# Mutating a minibinder against an archaeal NadR/Ttd14 protein

The target is a NadR/Ttd14 AAA domain-containing protein from Archaea.

Target sequence: MHKIPFIGAHGIRKTTYCHEIIFNLKKRGINADYLGEVARDSPFPVNEETTEHSQRWILHTQISRELEFESRNPDVLVCDRGVLDNYAYYVRAFGRNPVLDALVREHSRTYSAIFKIPVTNLDIEDDGFRSTSKSFQKEIDDIVDSLLSEFRIKYISFRNIESTLRHITSEVLGR

Starting binder sequence: MKNPYKNLSGEALKYFLDRVLKVVDDPGDYLEIMDEQLEYYDKNDPDVKEFKKSYERLKKEYEEEKKKQ

Modelled complex:
């Protein structure tokens, strides 16, 4: 099973891109499975009102859900977030934690490829109502980049569906 | 076909996608399910609008490919 998270801030069309990738992989006869955003199932507050328990729950649940898919053994697990961008939300709210740093760094080694989706200006076009939301989005994006760099984690900047599919099929799957 | 729930949110759509993408392996079956299910979602929801644009493009591409077989 190859795990391929699509990571980044909120509001970057990540779910739509995951859907397009999975549909095209299935069209090519590849057994592709999907792990949706774990935070959606959180019993605790998320977003700007989040708690340390909520963020710890999200981080550990991400890992647990990824492990559950190993029993299904799909060719590819497309993840709508990984441990690193989930951890970025913890870091923004509570700062760095050495134990969680190590967990995220080591668990990221289990990913066959990481696609980082850049923040775009599409969210600005709604007449600036998103200034506060845009600032939060930017903070998360910066933390994601900082963690990738500090932990020396290899990733690919997402550009488009075609180049992403080519990378998955050729470089990850060797097809 | 009339939608008895017609105002499901984009968050509900994301939850549904999490389920359907795990269960449905055949692209044709997926399109049939999604064609029916998307009628239940709020057409004014930004996430639904965004997803529908992507979905209609993928559906059109798939149908064109099937015609060439």
């Amino acid at each position: 099973m190859h795990k391929i998270p699509f990571i980044g801030a909120h509001g970057i069309r990540k779910t739509t891109y995951c859907h397009e990738i999975i549909f095209n992989l299935k069209k090519r006869g590849i057994n592709a499975d999907y792990l949706g955003e774990v935070a959606r199932d959180s019993p605790f507050p998320v977003n700007e009102e989040t708690t340390e328990h909520s963020q710890r729950w999200i981080l550990h649940t991400q890992i647990s859900r990824e492990l559950e898919f190993e029993s299904r053994n799909p060719d590819v697990l497309v993840c709508d977030r990984g441990v690193l961008d989930n951890y970025a939300y913890y870091v923004r709210a509570f700062g760095r934690n050495p134990v969680l740093d190590a967990l995220v760094r080591e668990h990221s080694r289990t990913y066959s490829a990481i696609f980082k989706i850049p923040v775009t200006n599409l969210d600005i076009e709604d007449d600036g109502f998103r200034s506060t939301s845009k600032s939060f989005q930017k903070e998360i994006d910066d933390i994601v980049d900082s963690l990738l760099s500090e932990f020396r984690i290899k990733y690919i900047s997402f550009r488009n569906i075609e180049s992403t599919l080519r990378h998955i099929t050729s470089e990850v799957l060797g097809r | 076909m009339k939608n008895p729930y017609k105002n499901l949110s984009g968050e509900a759509l994301k939850y549904f996608l999490d389920r359907v993408l795990k269960v449905v392996d055949d692209p044709g079956d997926y399109l049939e399910i999604m064609d029916e299910q998307l009628e239940y979602y709020d057409k004014n929801d930004p996430d639904v609008k965004e997803f529908k644009k992507s979905y209609e493009r993928l559906k059109k591409e798939y149908e064109e490919e099937k015609k060439k077989q």

All structures and binding outcomes here are computed predictions, not measurements.

## D18F+L58F

Which way does D18F+L58F move binding? Predicted binding deteriorates sharply. In the starting design, binder Asp18 touches target Tyr34 and hydrogen-bonds to the Gly36 backbone, while binder Leu58 rests against target His19, Glu20 and Phe23. A phenylalanine side chain cannot make that hydrogen bond and may crowd either site, but the variant has no reliable docking to check this against.

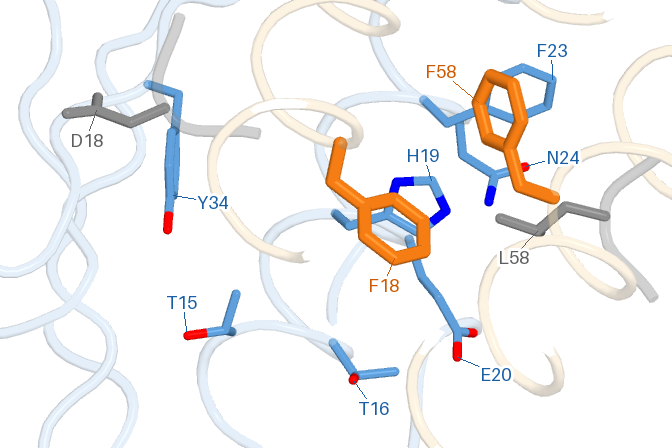
D18F+L58F overlaid on the earlier pose, with old side chains gray, new ones orange, and target residues, including His19, Phe23 and Tyr34, blue. Each close-up shows one of several predicted models, with close polar atoms joined by dashes; the text counts only contacts that most of the models share.

## R57Q+L58Y

Is R57Q+L58Y predicted to be the better binder? No, it is predicted to be far worse, with no convincing placement on the target. Neutral glutamine gives up binder Arg57's salt bridge to target Glu20, and tyrosine may be too bulky for binder Leu58's spot. The starting design remains the running best.

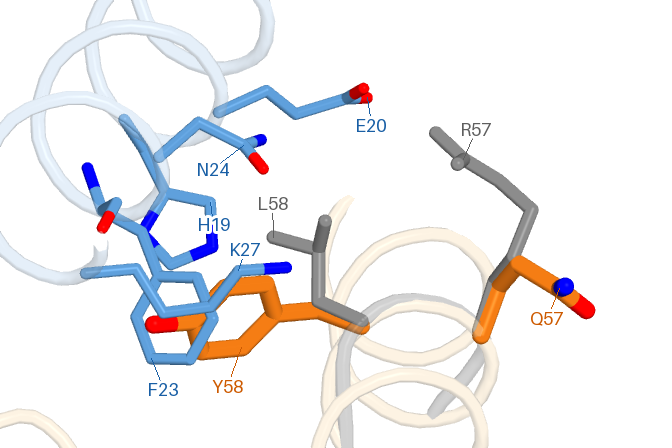
R57Q+L58Y overlaid on the earlier pose near target Glu20, Phe23 and Lys27.

## K22N+S54V

What's the verdict on K22N+S54V? Favorable: predicted binding is stronger, and this becomes the running best. Binder Lys22 only leaned on target Phe69. Asn22 keeps that contact, touches target Tyr34 and hydrogen-bonds to its backbone, while its own backbone bonds to target Arg72. A short amide seems well suited to the edge of this strand.

Binder Val54 loses serine's hydrogen bond to target Glu20, and the salt bridge to target Arg40 passes from binder Glu11 to Asp18. Neither mutation is tested alone, so the gain belongs to the pair.

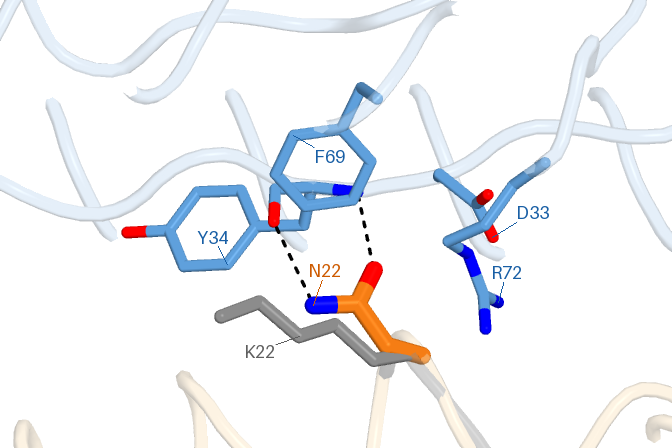
K22N beside target Tyr34, Phe69 and Arg72.

## N22S+L31R

How does binding respond to N22S+L31R? It is predicted to deteriorate greatly, and no dependable complex emerges. Serine may be too short to reach the target Tyr34 backbone as binder Asn22 does. Arginine, meanwhile, puts a charge where binder Leu31 makes a hydrophobic contact with target Phe23.

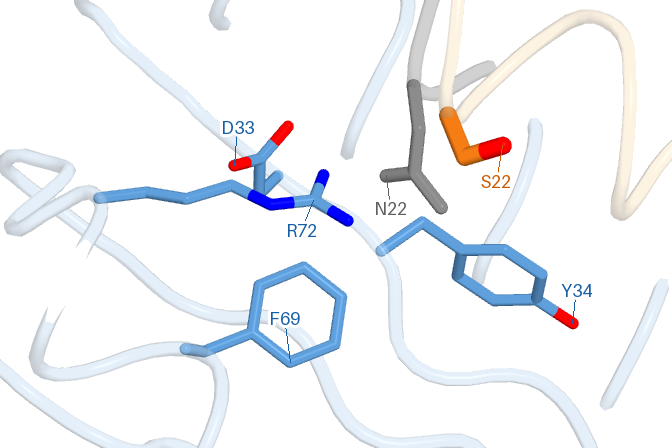
N22S beside target Tyr34, Phe69 and Arg72.

## K14D+D18E

Does K14D+D18E beat the running best? Yes, it is predicted to bind better, and both mutations are carried forward. Binder Glu18 keeps aspartate's salt bridge to target Arg40 and also reaches target Tyr34 and the Gly36 backbone, plausibly thanks to its extra carbon.

Binder Lys14 lay against target Ile12 and Arg40, whereas Asp14 only grazes Thr15 and Arg40. Removing a positive charge near that arginine may help, though the two effects cannot be separated.

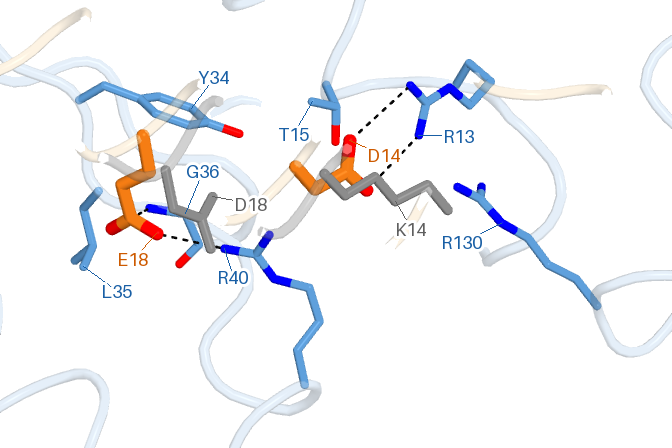
K14D+D18E near target Thr15, Tyr34, Gly36 and Arg40.

## D14K+E50I

How does D14K+E50I fare? Unfavorably: predicted binding is much weaker, and the binder's position is uncertain. Isoleucine cannot form binder Glu50's salt bridge to target Arg13, and lysine returns a positive charge near target Arg40. These costs may outweigh any relief from removing Glu50's like charge near target Glu125.

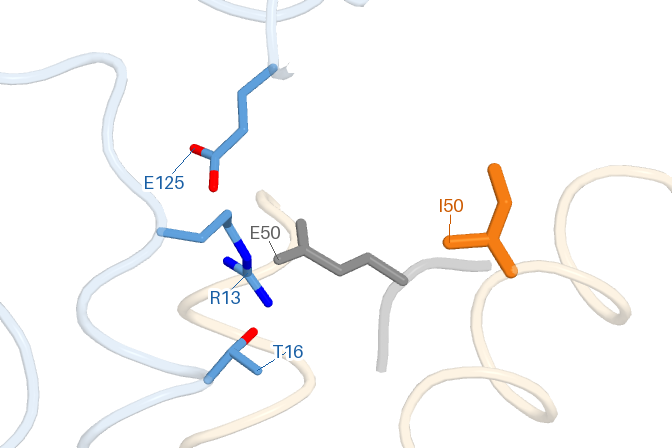
E50I overlaid on the earlier pose near target Arg13, Thr16 and Glu125.

## R57Q+L58V

In which direction does R57Q+L58V shift binding? Modelled binding deteriorates. The salt bridge from binder Arg57 to target Glu20 disappears, and Gln57 finds no lasting partner. Binder Val58 still meets target Glu20 and Phe23 as leucine did. The lost charge pair is the visible change, although the smaller valine may also contribute.

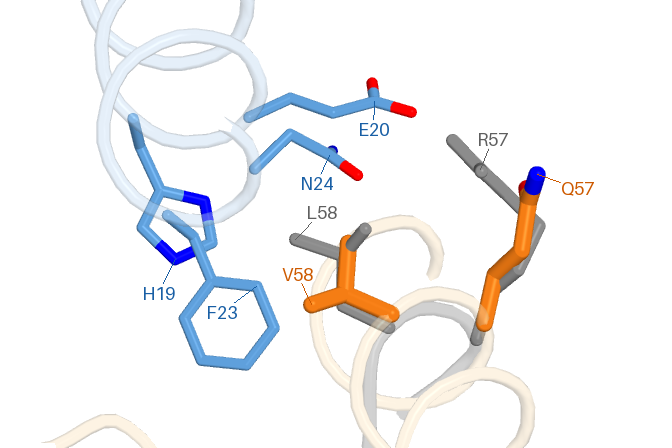
R57Q+L58V beside target Glu20 and Phe23.

## D14K+E65K

Is D14K+E65K expected to bind better? No, it is predicted to be far worse and cannot be docked reliably. Binder Glu65 pairs with target Lys27, and binder Asp14 sits near target Arg40. Turning both into lysines probably sets up repulsion at each site.

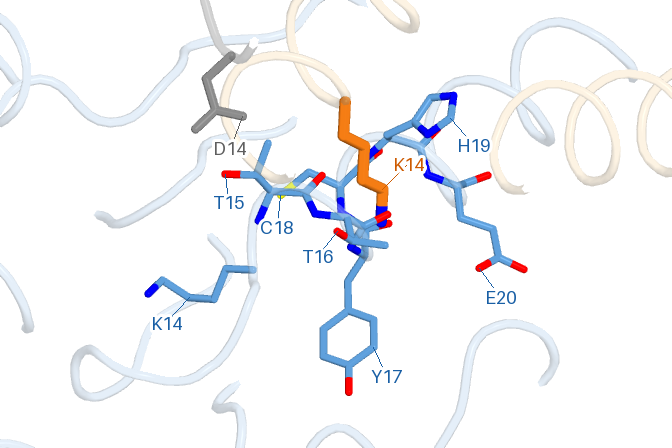
D14K overlaid on the earlier pose, with target residues Lys14 through Glu20.

## L17Q+P46G

What's the call on L17Q+P46G? Unfavorable: computed binding is much weaker. Binder Gln17 keeps leucine's contact with target His19 and even adds a hydrogen bond to it. However, binder Tyr15 loses its packing against target Arg40, as does binder Leu21 against target Tyr34.

Binder position 46 has no steady target contact before or after, though glycine could loosen the start of the third helix. The contacts only partly explain so large a drop.

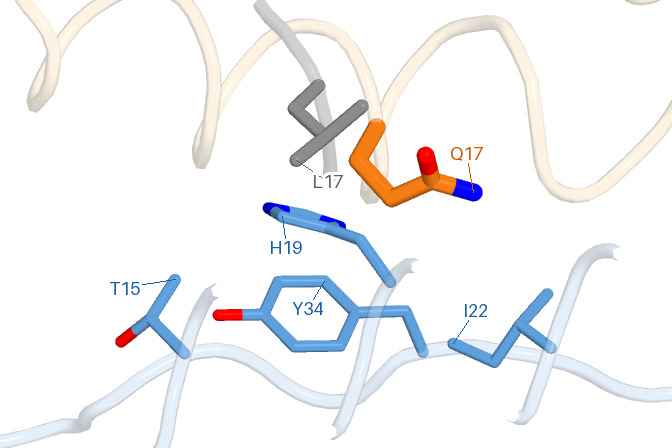
L17Q beside target His19, Ile22 and Tyr34.

## L17I+E18D

What does L17I+E18D do to binding? It deteriorates in the prediction. Binder Ile17 touches target His19 just as leucine did. Binder Asp18 retains glutamate's contacts with target Tyr34 and Arg40 but misses the Gly36 backbone hydrogen bond. Reach therefore seems to matter alongside charge, although isoleucine's branching may also suit the helix less well.

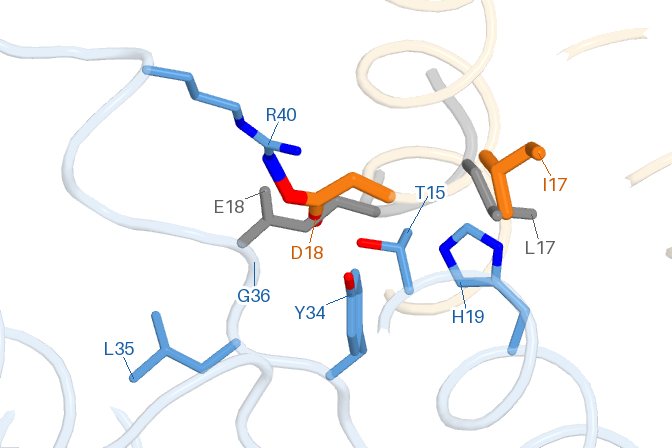
L17I+E18D near target His19, Tyr34, Gly36 and Arg40.

## L17A+E18R

Does L17A+E18R make a better binder? No, the prediction is far worse, with no trustworthy bound arrangement. Arginine replaces binder Glu18's attraction to target Arg40 with likely repulsion, and alanine offers target His19 much less surface than binder Leu17 does.

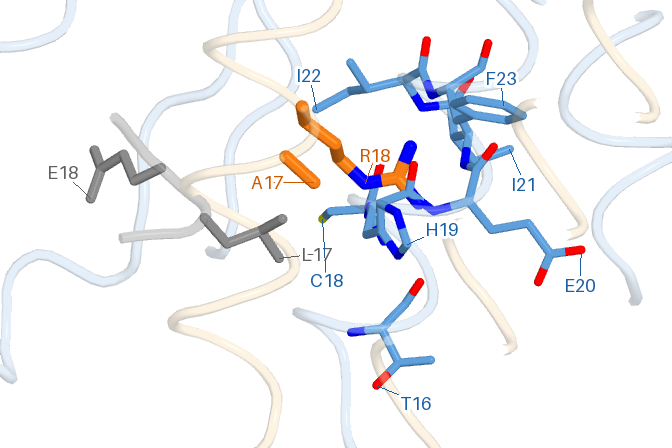
L17A+E18R overlaid on the earlier pose, with target His19, Ile22 and Phe23.

## L21D+Y62F

What's the verdict on L21D+Y62F? Unfavorable: predicted binding is weaker. Binder Leu21 nestles among target His19, Ile22 and Tyr34. Asp21 stays against the latter two and hydrogen-bonds to His19, but burying its charge may cost more than that bond repays. Binder Phe62 preserves tyrosine's contacts with target Phe23 and Lys27.

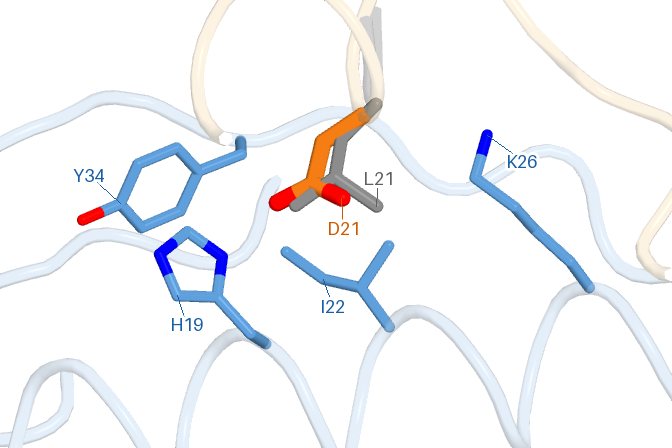
L21D among target His19, Ile22, Lys26 and Tyr34.

## D14K+Y15K

Which way does binding go with D14K+Y15K? It is predicted to deteriorate steeply, and the binder docks differently. Binder Tyr15 lay along target Arg40, hydrogen-bonding to its backbone and to target Asp41. Lys15 instead touches target Leu67, while binder Lys14 loses aspartate's light contacts. The added positive charges may drive this helix away from Arg40.

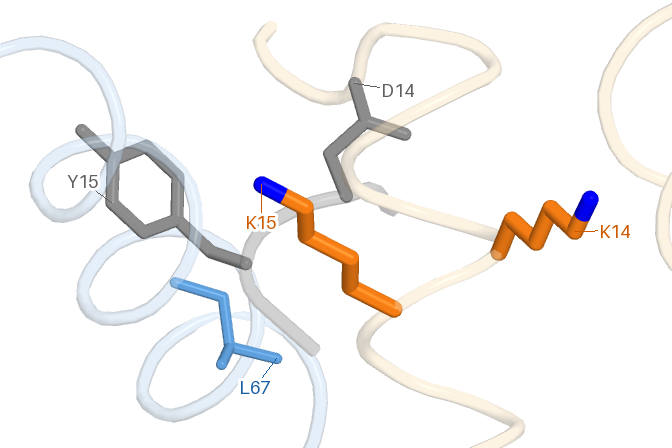
D14K+Y15K with target Leu67, the old binder overlaid on the new pose.

## N22K+D45I

Is N22K+D45I an improvement? No, it is predicted to bind far worse, without settling into a credible complex. Restoring lysine probably sacrifices binder Asn22's hydrogen bond to the target Tyr34 backbone. Yet the starting design docked with lysine there, and binder Asp45, in a loop, has no stable target contact, so the contacts leave the size of this loss unexplained.

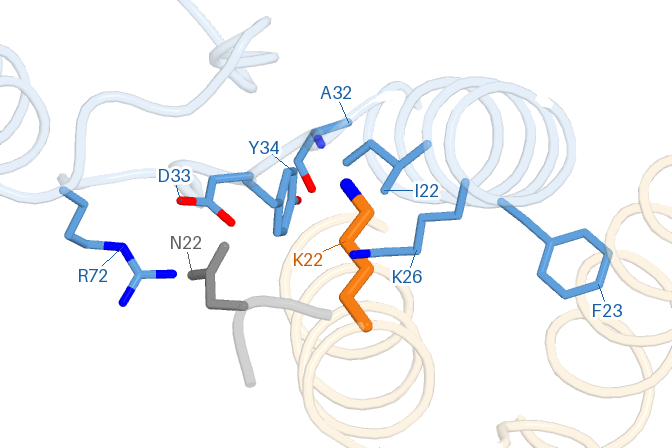
N22K overlaid on the earlier pose near target Lys26, Tyr34 and Arg72.

## P46L+R57Y

How does P46L+R57Y turn out? Unfavorably: expected binding is much weaker, and the docking is unresolved. Tyrosine cannot reproduce binder Arg57's salt bridge to target Glu20. Binder Pro46 does not consistently touch the target, so any effect of replacing it may come through the binder's shape.

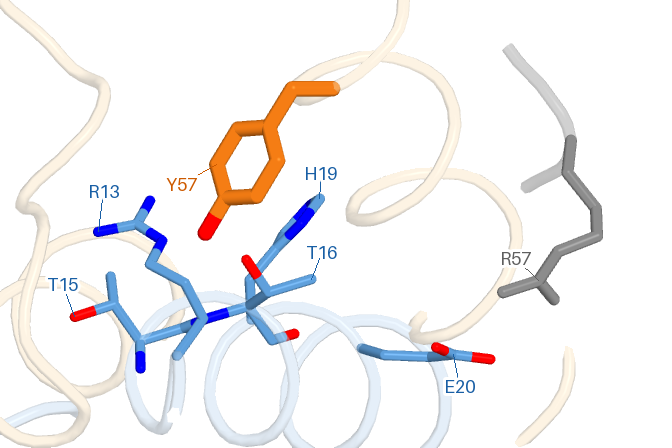
R57Y overlaid on the earlier pose near target Thr16, His19 and Glu20.

## The final design: K14D+D18E+K22N+S54V

The best design overall combines K22N+S54V with K14D+D18E. It is predicted to bind better than the start, and its interface is modelled with confidence.

Final binder sequence: MKNPYKNLSGEALDYFLERVLNVVDDPGDYLEIMDEQLEYYDKNDPDVKEFKKVYERLKKEYEEEKKKQ

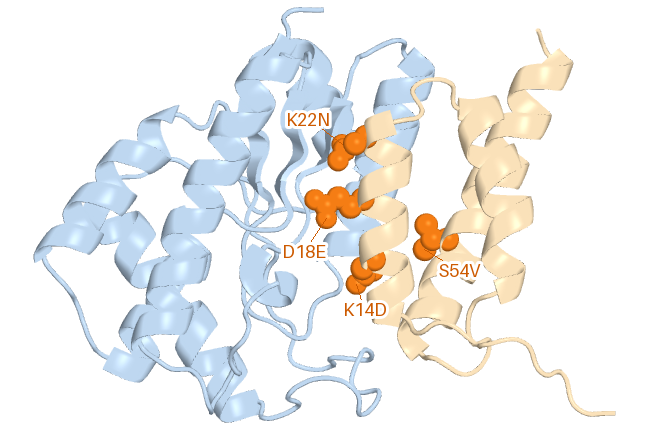
The final complex, with the target pale blue, the binder pale orange, and the side chains changed by K14D+D18E+K22N+S54V as orange spheres.

## What this target wants from a binder

The predictions favor a hydrophobic center. Binder Leu17, Leu21, Tyr30 and Phe51 gather around target His19, while binder Pro27, Tyr30, Leu31, Leu58 and Tyr62 cover target Phe23. Around this center they favor complementary charges: binder Glu18 with target Arg40, binder Asp25 with target Lys26, binder Asp47 and Glu50 with target Arg13, binder Arg57 with target Glu20, and binder Glu65 with target Lys27.

On the binder's first helix, they favor side chains that can hydrogen-bond to the target's backbone: tyrosine at 15, glutamate at 18 and asparagine at 22.

Because the mutations come in pairs, lessons about single positions remain inferences. The predictions argue against positive charges at binder positions 14, 15 and 18, polar or charged replacements for Leu17, Leu21 and Leu31, aromatic bulk at 58, and giving up the salt bridges at 50, 57 and 65.